# Sequence changes at the interface of a minibinder with EsiB

A tyrosine on one of the target's helices sits at the center of this site, where two helices of the starting binder meet around its ring. The target is the secretory immunoglobulin A-binding protein EsiB from Pontiella desulfatans, possibly a single domain of it, and the binder has 70 residues. Nothing here has been tested at the bench: all structures and all effects on binding are model predictions.

Target sequence: MKSFVLVCSFAWSTFSVQAVGQFTTAMEHFEKKEYQKAELIFRQEATSDNVAAYYYLGKCCSESDRLEEAVKWYQKGAELKDPAAQNGLAWCYQNGLGVYVDLSEAIRLYRLSAEQDFPKAMSNLGYCYSNGIGVKEDHKIGFEWFSKAAEKHNPYAEYAIGFAYFYGLGVEENREKCA

Starting binder sequence: MEITLKENMNAQRELLEQLADSGVSSDDVDDEDMEAIDAIDVDNVSDEDLEQVADLFERLHPLFEKRLQR

Folding the sequences together gives this model.
Amino acid sequence: MKSFVLVCSFAWSTFSVQAVGQFTTAMEHFEKKEYQKAELIFRQEATSDNVAAYYYLGKCCSESDRLEEAVKWYQKGAELKDPAAQNGLAWCYQNGLGVYVDLSEAIRLYRLSAEQDFPKAMSNLGYCYSNGIGVKEDHKIGFEWFSKAAEKHNPYAEYAIGFAYFYGLGVEENREKCA
Amino acid sequence: MEITLKENMNAQRELLEQLADSGVSSDDVDDEDMEAIDAIDVDNVSDEDLEQVADLFERLHPLFEKRLQR
């Protein structure tokens, strides 16, 4: 029992360090806006077991103004149910980035991502309801989605809840709750 | 969900910092916005503080809507 536990601990530590090291190196390049270097590593890391790399490939392409290619990478990540890629693809459809605008598809993808508890997608869906983007405007539904995102500390959602209370959007106006 | 004024002011500060770091909206983000946020007495809110909050909302809301959703 003790010998087995020690062997498993070593194996876990070794694998964890290797995987973090390569992805962390790509993220360091990405954070420095070295998108070509980051992209090269993310291409090597993109597998069915490392789905997040597809999202970052899309980001690298987007930051390099290769919008149609960014959509292709987001699509691959979204097909593998990566919530960040689903949200990124929804943003592309909402704003016509590398694809024609399709608000119905944007809402569908935001919802898929939000149902996986992805805070940006919850906030984006709340925004869509609050402004009638791809859906009928409904400040109550918008507030409910912002509330879920704010529970996850999404700063736009925290801002939006205060804004909603200050102006009575989907809730009774109460400037002291904002306060 | 309830958000206190302190939490909301912190959220606005964080959003402004994200905009400044992005470089796209640095022309619209200045020290006066940060100073206005910091000047709100979140523990003893006056009517004057609420007027400043309204001014912050009107000035900053369009910036936050444009840039922080992807």
């Amino acid at each position: 029992m003790k010998s087995f536990v020690l062997v498993c601990s070593f194996a876990w530590s070794t694998f964890s360090v290797q995987a973090v090291g390569q992805f962390t190196t790509a993220m360091e390049h990405f954070e420095k806006k070295e998108y070509q270097k980051a992209e090269l590593i993310f291409r090597q890391e993109a597998t069915s077991d490392n789905v997040a790399a597809y999202y970052y490939l899309g980001k690298c392409c987007s930051e390099s103004d290769r919008l149609e290619e960014a959509v292709k990478w987001y699509q691959k990540g979204a097909e593998l149910k990566d919530p960040a890629a689903q949200n990124g693809l929804a943003w592309c459809y909402q704003n016509g980035l590398g694809v024609y605008v399709d608000l119905s598809e944007a809402i569908r993808l935001y919802r898929l991502s939000a149902e996986q508890d992805f805070p940006k997608a919850m906030s984006n869906l709340g925004y869509c309801y609050s402004n009638g983007i791809g859906v009928k405007e409904d400040h109550k539904i918008g507030f409910e989605w912002f509330s879920k995102a704010a529970e996850k500390h999404n700063p736009y959602a925290e801002y939006a809840i205060g804004f909603a209370y200050f102006y009575g959007l989907g809730v009774e106006e109460n400037r002291e709750k904002c306060a | 969900m309830e958000i206190t004024l302190k939490e909301n002011m912190n959220a606005q500060r964080e959003l402004l910092e994200q905009l400044a770091d992005s470089g796209v909206s640095s022309d619209d983000v200045d020290d006066e916005d940060m100073e206005a946020i910091d000047a709100i007495d979140v523990d003893n809110v006056s009517d004057e503080d609420l007027e400043q909050v309204a001014d912050l909302f009107e000035r900053l809301h369009p910036l936050f809507e444009k840039r922080l959703q992807r």

The central tyrosine is the target's Tyr159. Each mutant is compared with the parent sequence, meaning the best design up to that point, and all changes are in the binder.

## The aromatic patch around Tyr159

The mutant L5F/N8F alters two residues near the binder's N-terminus. Leu5 lies against target Cys178 and Ala179 and shares a backbone hydrogen bond with Cys178, while Asn8 hydrogen-bonds to the backbone of target Glu158 and Tyr159. Predicted binding is weaker, and neither change is kept. Phe5 preserves the leucine's contacts, and Phe8 trades its hydrogen bonds for packing against target Tyr159, Gly162 and Cys178. Binder Phe57 loses touch with Cys178, suggesting that the two rings compete for space.

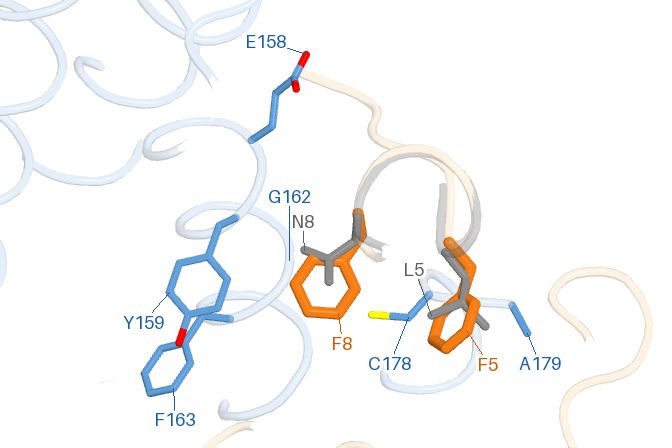
N8F and L5F near target Glu158, Tyr159, Gly162, Phe163, Cys178 and Ala179, with old side chains in gray, new ones in orange and target residues in blue. Only one of the repeated predictions is pictured each time, with dashes for its possible hydrogen bonds; a bond that most other predictions lack is treated as absent in the text.

N8F/F57L pairs the same replacement of Asn8 with a change in helix 3, where Phe57 contacts target Tyr159, Phe163, Phe166, Tyr167 and Cys178. The pair is predicted to strengthen binding and becomes the parent sequence. Phe8 now reaches target Phe163 and Phe166 as well as Tyr159, Gly162 and Cys178, and Leu57 retains all the aromatic neighbors. Binder Leu50 and Leu68 also pick up target Arg175 and Tyr156, respectively. The smaller leucine probably leaves room for Phe8 to settle into the patch, although neither change is tested alone.

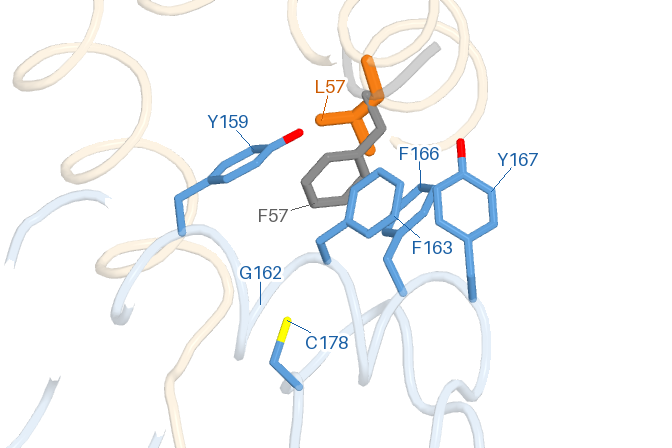
F57L among target Tyr159, Gly162, Phe163, Phe166, Tyr167 and Cys178.

In L15R/G23S, the helix 1 residue Leu15 rests on target Pro155, Tyr156 and Tyr159, and the loop residue Gly23 only grazes target Lys33. Predicted binding is much weaker, so the mutant is dropped. No reliable bound arrangement emerges. Forcing a charged arginine among these rings is a plausible cause, though the loop may also miss the flexibility of glycine.

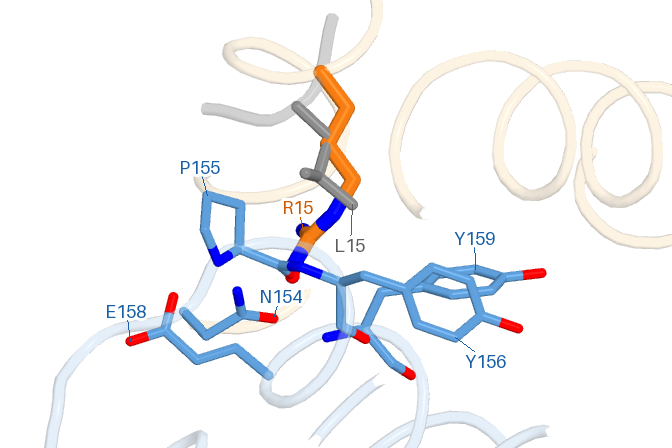
L15R beside target Pro155, Tyr156, Glu158 and Tyr159.

F8L/L57Y moves the aromatic ring from helix 1 to helix 3. Phe8 and Leu57 both touch target Tyr159, Phe163 and Phe166 in the parent sequence. The exchange is expected to hurt binding severely and is not retained. The model cannot place this mutant with confidence. Leucine may underfill the space over target Gly162, while tyrosine adds bulk and a hydroxyl that needs a partner.

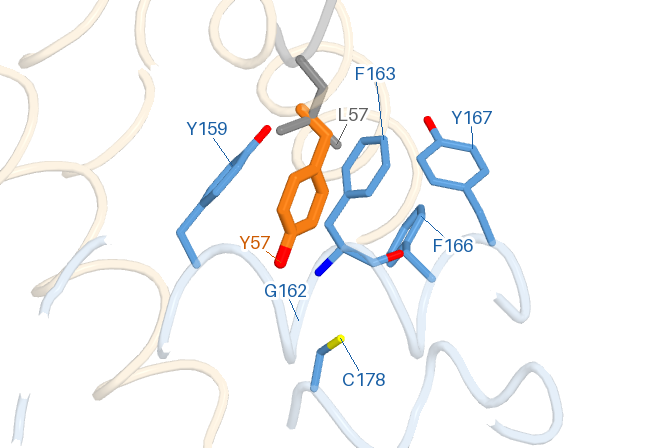
L57Y with target Tyr159, Gly162, Phe163, Phe166 and Tyr167.

F8L/A54V again takes the Phe8 ring off the patch and enlarges Ala54, which sits against target Phe166 in helix 3. Predicted binding is far weaker, and the parent sequence stands. The binder's position is again uncertain. Two large losses sharing F8L suggest that the ring matters, but a branched valine could also crowd Phe166.

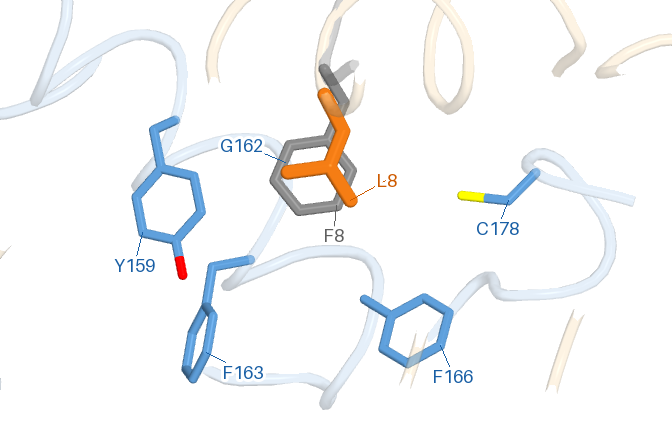
F8L with target Tyr159, Gly162, Phe163, Phe166 and Cys178.

L5K/H61R introduces two basic side chains. Leu5 now merely skims the target loop from Arg175 to Cys178, whereas His61 in helix 3 hydrogen-bonds to target Tyr159 and packs against it and Phe163. These changes are predicted to weaken binding greatly and are discarded. There is no dependable complex to inspect. His61 has more to lose, and a long, charged arginine is unlikely to reproduce its compact fit.

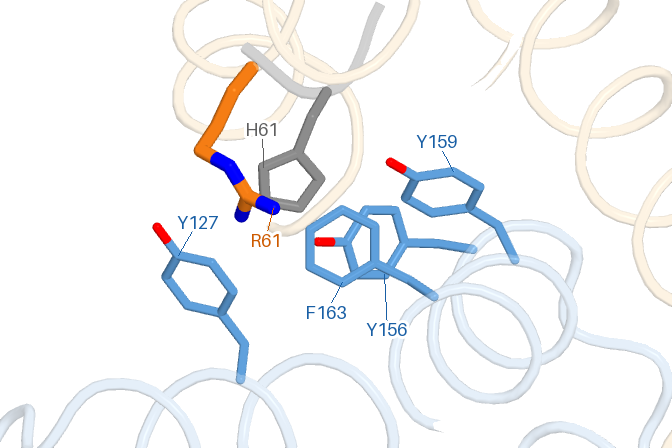
H61R, laid onto the parent sequence's pose, near target Tyr127, Tyr156, Tyr159 and Phe163.

## The binder's N-terminus and the Cys178 loop

E2K/L5F replaces Glu2, which touches target Ala179, and Leu5, with its glancing contact along the same loop. Predicted binding is stronger, making this the new parent sequence. Lys2 and Phe5 touch the same residues as their predecessors. Between them, binder Ile3 gains a backbone hydrogen bond to target Cys178, while binder Gln69 loses contact with target Trp91. Better alignment of the two backbones may explain the gain, which cannot be assigned to either change.

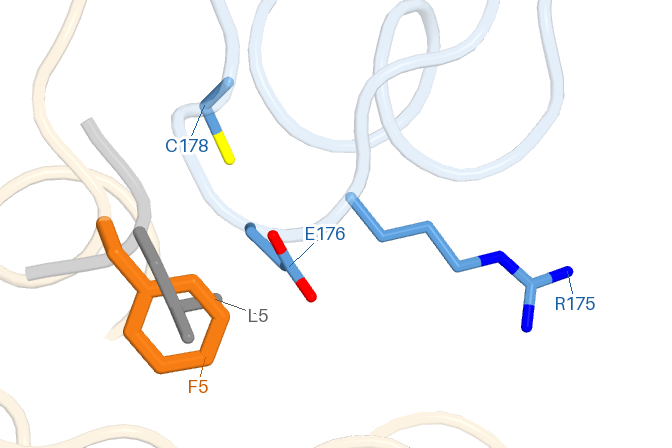
L5F next to target Arg175, Glu176 and Cys178.

## Helix 1 along Pro155 and Glu158

A11K/V24S lengthens Ala11, which packs against target Glu158 and Tyr159, and alters Val24, a loop residue with no stable target contact. This mutant is expected to bind much more weakly and is set aside. Its placement on the target is unresolved. Lysine could crowd the helix, or losing valine could loosen the binder's own fold.

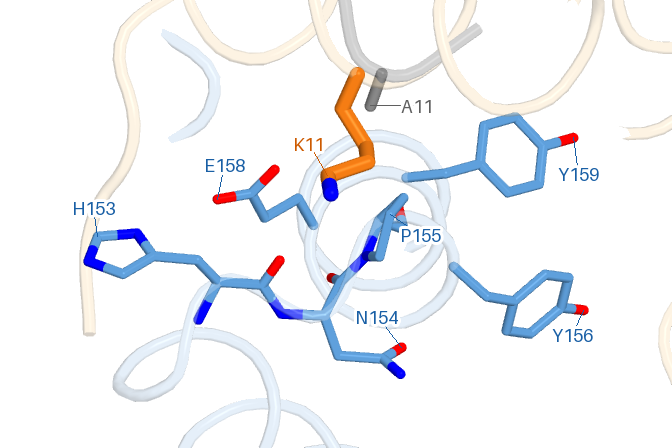
A11K, laid onto the parent sequence's pose, near target Pro155, Tyr156, Glu158 and Tyr159.

A11K/R67I combines the same replacement of Ala11 with one at Arg67, a tail residue that makes no lasting contact. Predicted binding falls sharply, and neither change is adopted. Lys11 forms a salt bridge with target Glu158 and still touches Tyr159, while Ile67 stays clear of the target. Binder Glu65 and Leu68 gain contacts with target Tyr156 and Pro155, respectively. However, binder Met1 leaves target Ser147, Lys2 leaves Ala179, and Ile3 loses its backbone bond to Cys178. The loosened N-terminus may outweigh the new ion pair.

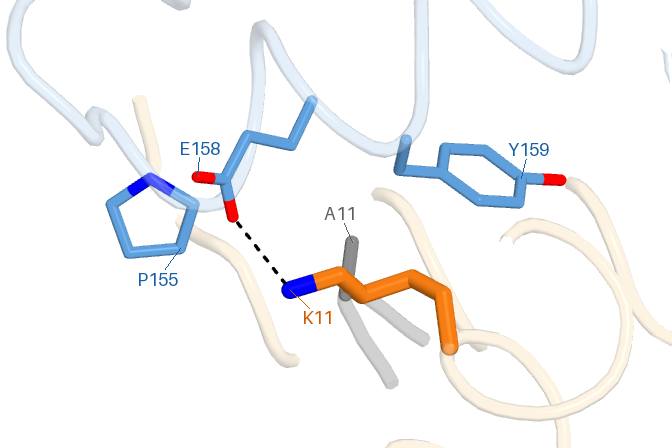
A11K with target Pro155, Glu158 and Tyr159.

In A11K/D55Q, the partner change is at Asp55, a helix 3 residue that does not engage the target. The combination is expected to hurt binding and is left behind. Lys11 keeps the alanine's contacts and adds the salt bridge, and Gln55 remains unengaged. Binder Ile3 gains a backbone bond to target Ala179 and Gln69 gains target Trp91 and Tyr127, while Met1 loses target Ile161. These mostly favorable shifts do not explain the result.

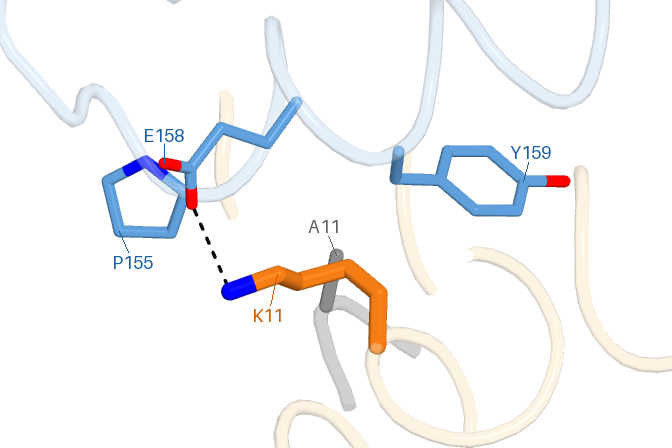
A11K beside target Pro155, Glu158 and Tyr159.

A11K/Q18E adds to the Ala11 change an acid at Gln18, which lightly brushes target Pro155. Predicted binding is essentially unchanged, and the parent sequence is retained. Lys11 again pairs with target Glu158, and Glu18 makes no steady contact. Binder Glu14 no longer sits near the like charge of Glu158 and Leu68 gains target Ser123, but Ile3 loses its bond to Cys178. Gains and losses may cancel. Lysine can evidently be accommodated at position 11, at least alongside Glu18.

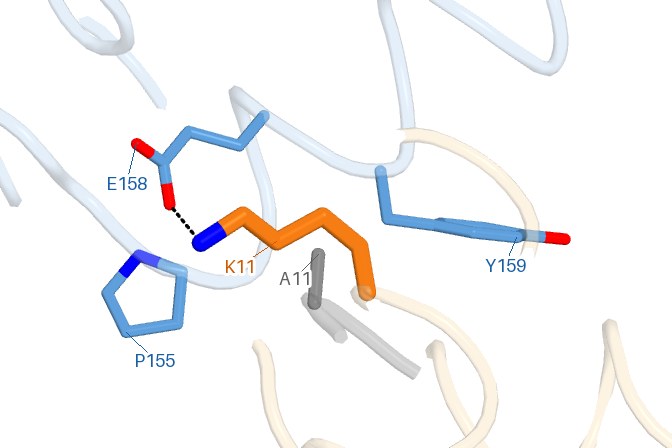
A11K against target Pro155, Glu158 and Tyr159.

A11K/V29I couples the Ala11 change to a larger side chain at Val29, a loop residue without regular target contact. A large loss of binding is predicted, and the mutant goes no further. The model finds no convincing way to dock it, so contacts offer no explanation. The spread among the Lys11 mutants suggests that partner changes matter even away from the interface.

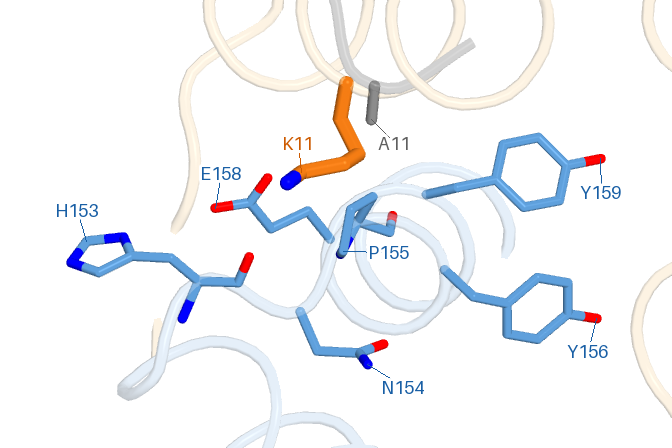
A11K, laid onto the parent sequence's pose, with target Asn154, Pro155, Glu158 and Tyr159.

Q12D/L15M changes two helix 1 residues that lie on target Tyr159, with Leu15 also covering Pro155 and Tyr156. The pair is predicted to weaken binding drastically and is rejected. No trustworthy bound structure results. Aspartate puts a short, charged group against an aromatic face and favors helices less than glutamine does, while flexible methionine may fit less snugly than leucine. Either could be responsible.

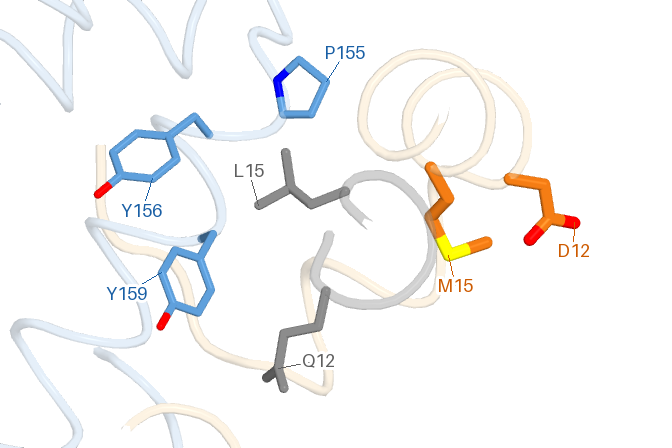
L15M and Q12D, laid onto the parent sequence's pose, near target Pro155, Tyr156 and Tyr159.

F5I/E14I replaces Phe5, at the edge of the target's Cys178 loop, and Glu14, which touches target Pro155 close to the like-charged Glu158. Predicted binding is weaker, so both original residues stay. Ile14 keeps Pro155 and removes the repulsion, and binder Met1 gains target Glu151. Ile5, however, skims only target Lys177 and Cys178, binder Ile3 loses its backbone bond, and binder Phe64 leaves target Tyr156. A beta-branched residue at position 5 may disturb the backbone pairing nearby.

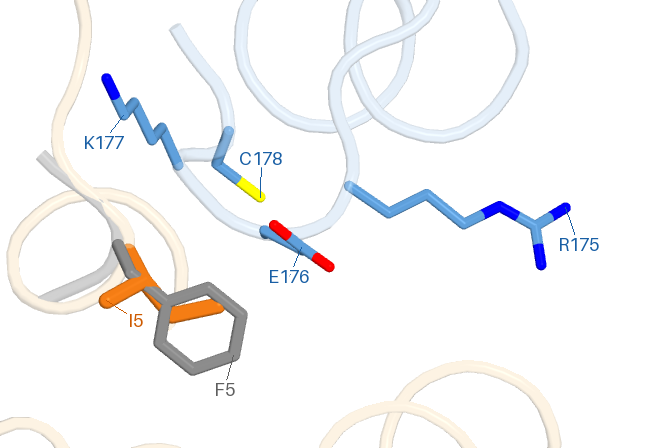
F5I by target Arg175, Glu176, Lys177 and Cys178.

## The binder's tail near Trp91

A11G/R70K strips the methyl group that Ala11 sets against target Glu158 and Tyr159, and shortens the terminal Arg70. That arginine hydrogen-bonds to target Ser62, lies on Trp91 and makes a backbone hydrogen bond with Lys120. The changes are expected to hurt binding badly and are not carried forward. Gly11 has only a faint contact with target Pro155, and Lys70 keeps Trp91 and Lys120 but loses Ser62. Binder Gln69 regains Trp91, while Ile3 loses its bond to Cys178. Lost packing, a less stable helix and the missing guanidinium could all contribute.

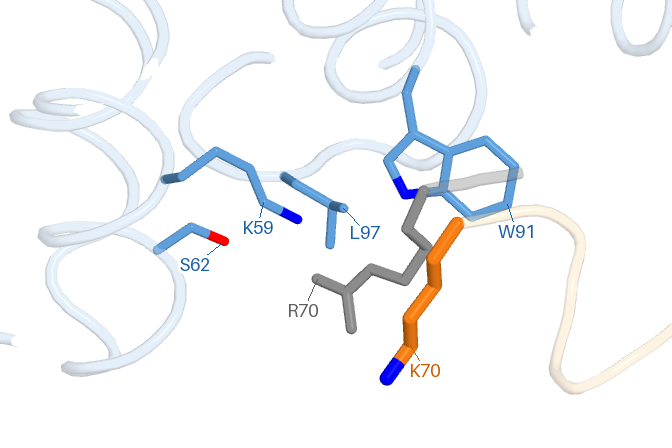
R70K with target Lys59, Ser62, Trp91 and Leu97.

R67I/L68P alters Arg67, which has no settled target contact, and Leu68, which packs against target Tyr127 and Tyr156. This pair is expected to help binding and becomes the parent sequence. Both new residues only brush target Trp91, and binder Phe64 loses Tyr156. Farther along, Gln69 gains a backbone hydrogen bond with target Asn87, and Arg70 gains packing against target Lys59. Proline may restrict the tail to a shape that seats these residues better, although its effect is not separated from that of Ile67.

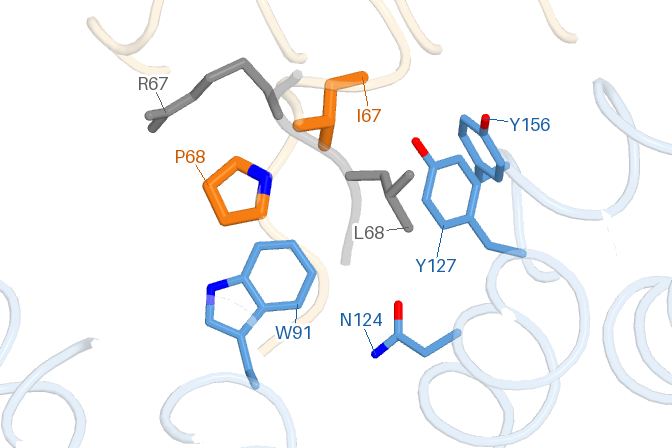
L68P and R67I near target Trp91, Asn124, Tyr127 and Tyr156.

## What the target asks of a binder

The best design overall carries E2K/L5F/N8F/F57L/R67I/L68P. Its interface is modeled with confidence, and its predicted binding is much stronger than that of the starting binder.

Final binder sequence: MKITFKEFMNAQRELLEQLADSGVSSDDVDDEDMEAIDAIDVDNVSDEDLEQVADLLERLHPLFEKIPQR

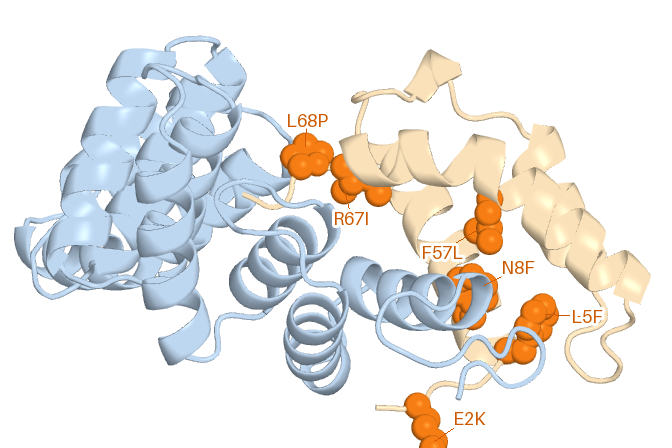
The whole final complex, with the target in pale blue, the binder in pale orange and side chains that differ from the start as orange spheres.

The predictions favor close, largely nonpolar packing on target Tyr159, Gly162, Phe163 and Phe166. In the binder, this means an aromatic ring at position 8 paired with leucine at 57, a small residue at 54, and histidine at 61 to hydrogen-bond with Tyr159. Along helix 1, they favor keeping Ala11, Gln12 and Leu15 against the target surface from Pro155 to Tyr159.

At the ends, the preferred design pairs the backbone of binder Ile3 with target Cys178, flanked by Lys2 and Phe5. Its tail has Ile67 and Pro68 leading into Gln69 and Arg70, which lie on target Trp91, with the arginine forming a salt bridge to target Glu63.

The predictions argue against new charges at binder positions 12, 15 and 61, a smaller side chain at 8, and glycine at 11. A salt bridge from position 11 to target Glu158 brings no predicted gain in any combination tried. Because every mutant carries two changes, these preferences are inferred from pairs and may not hold for a single change alone.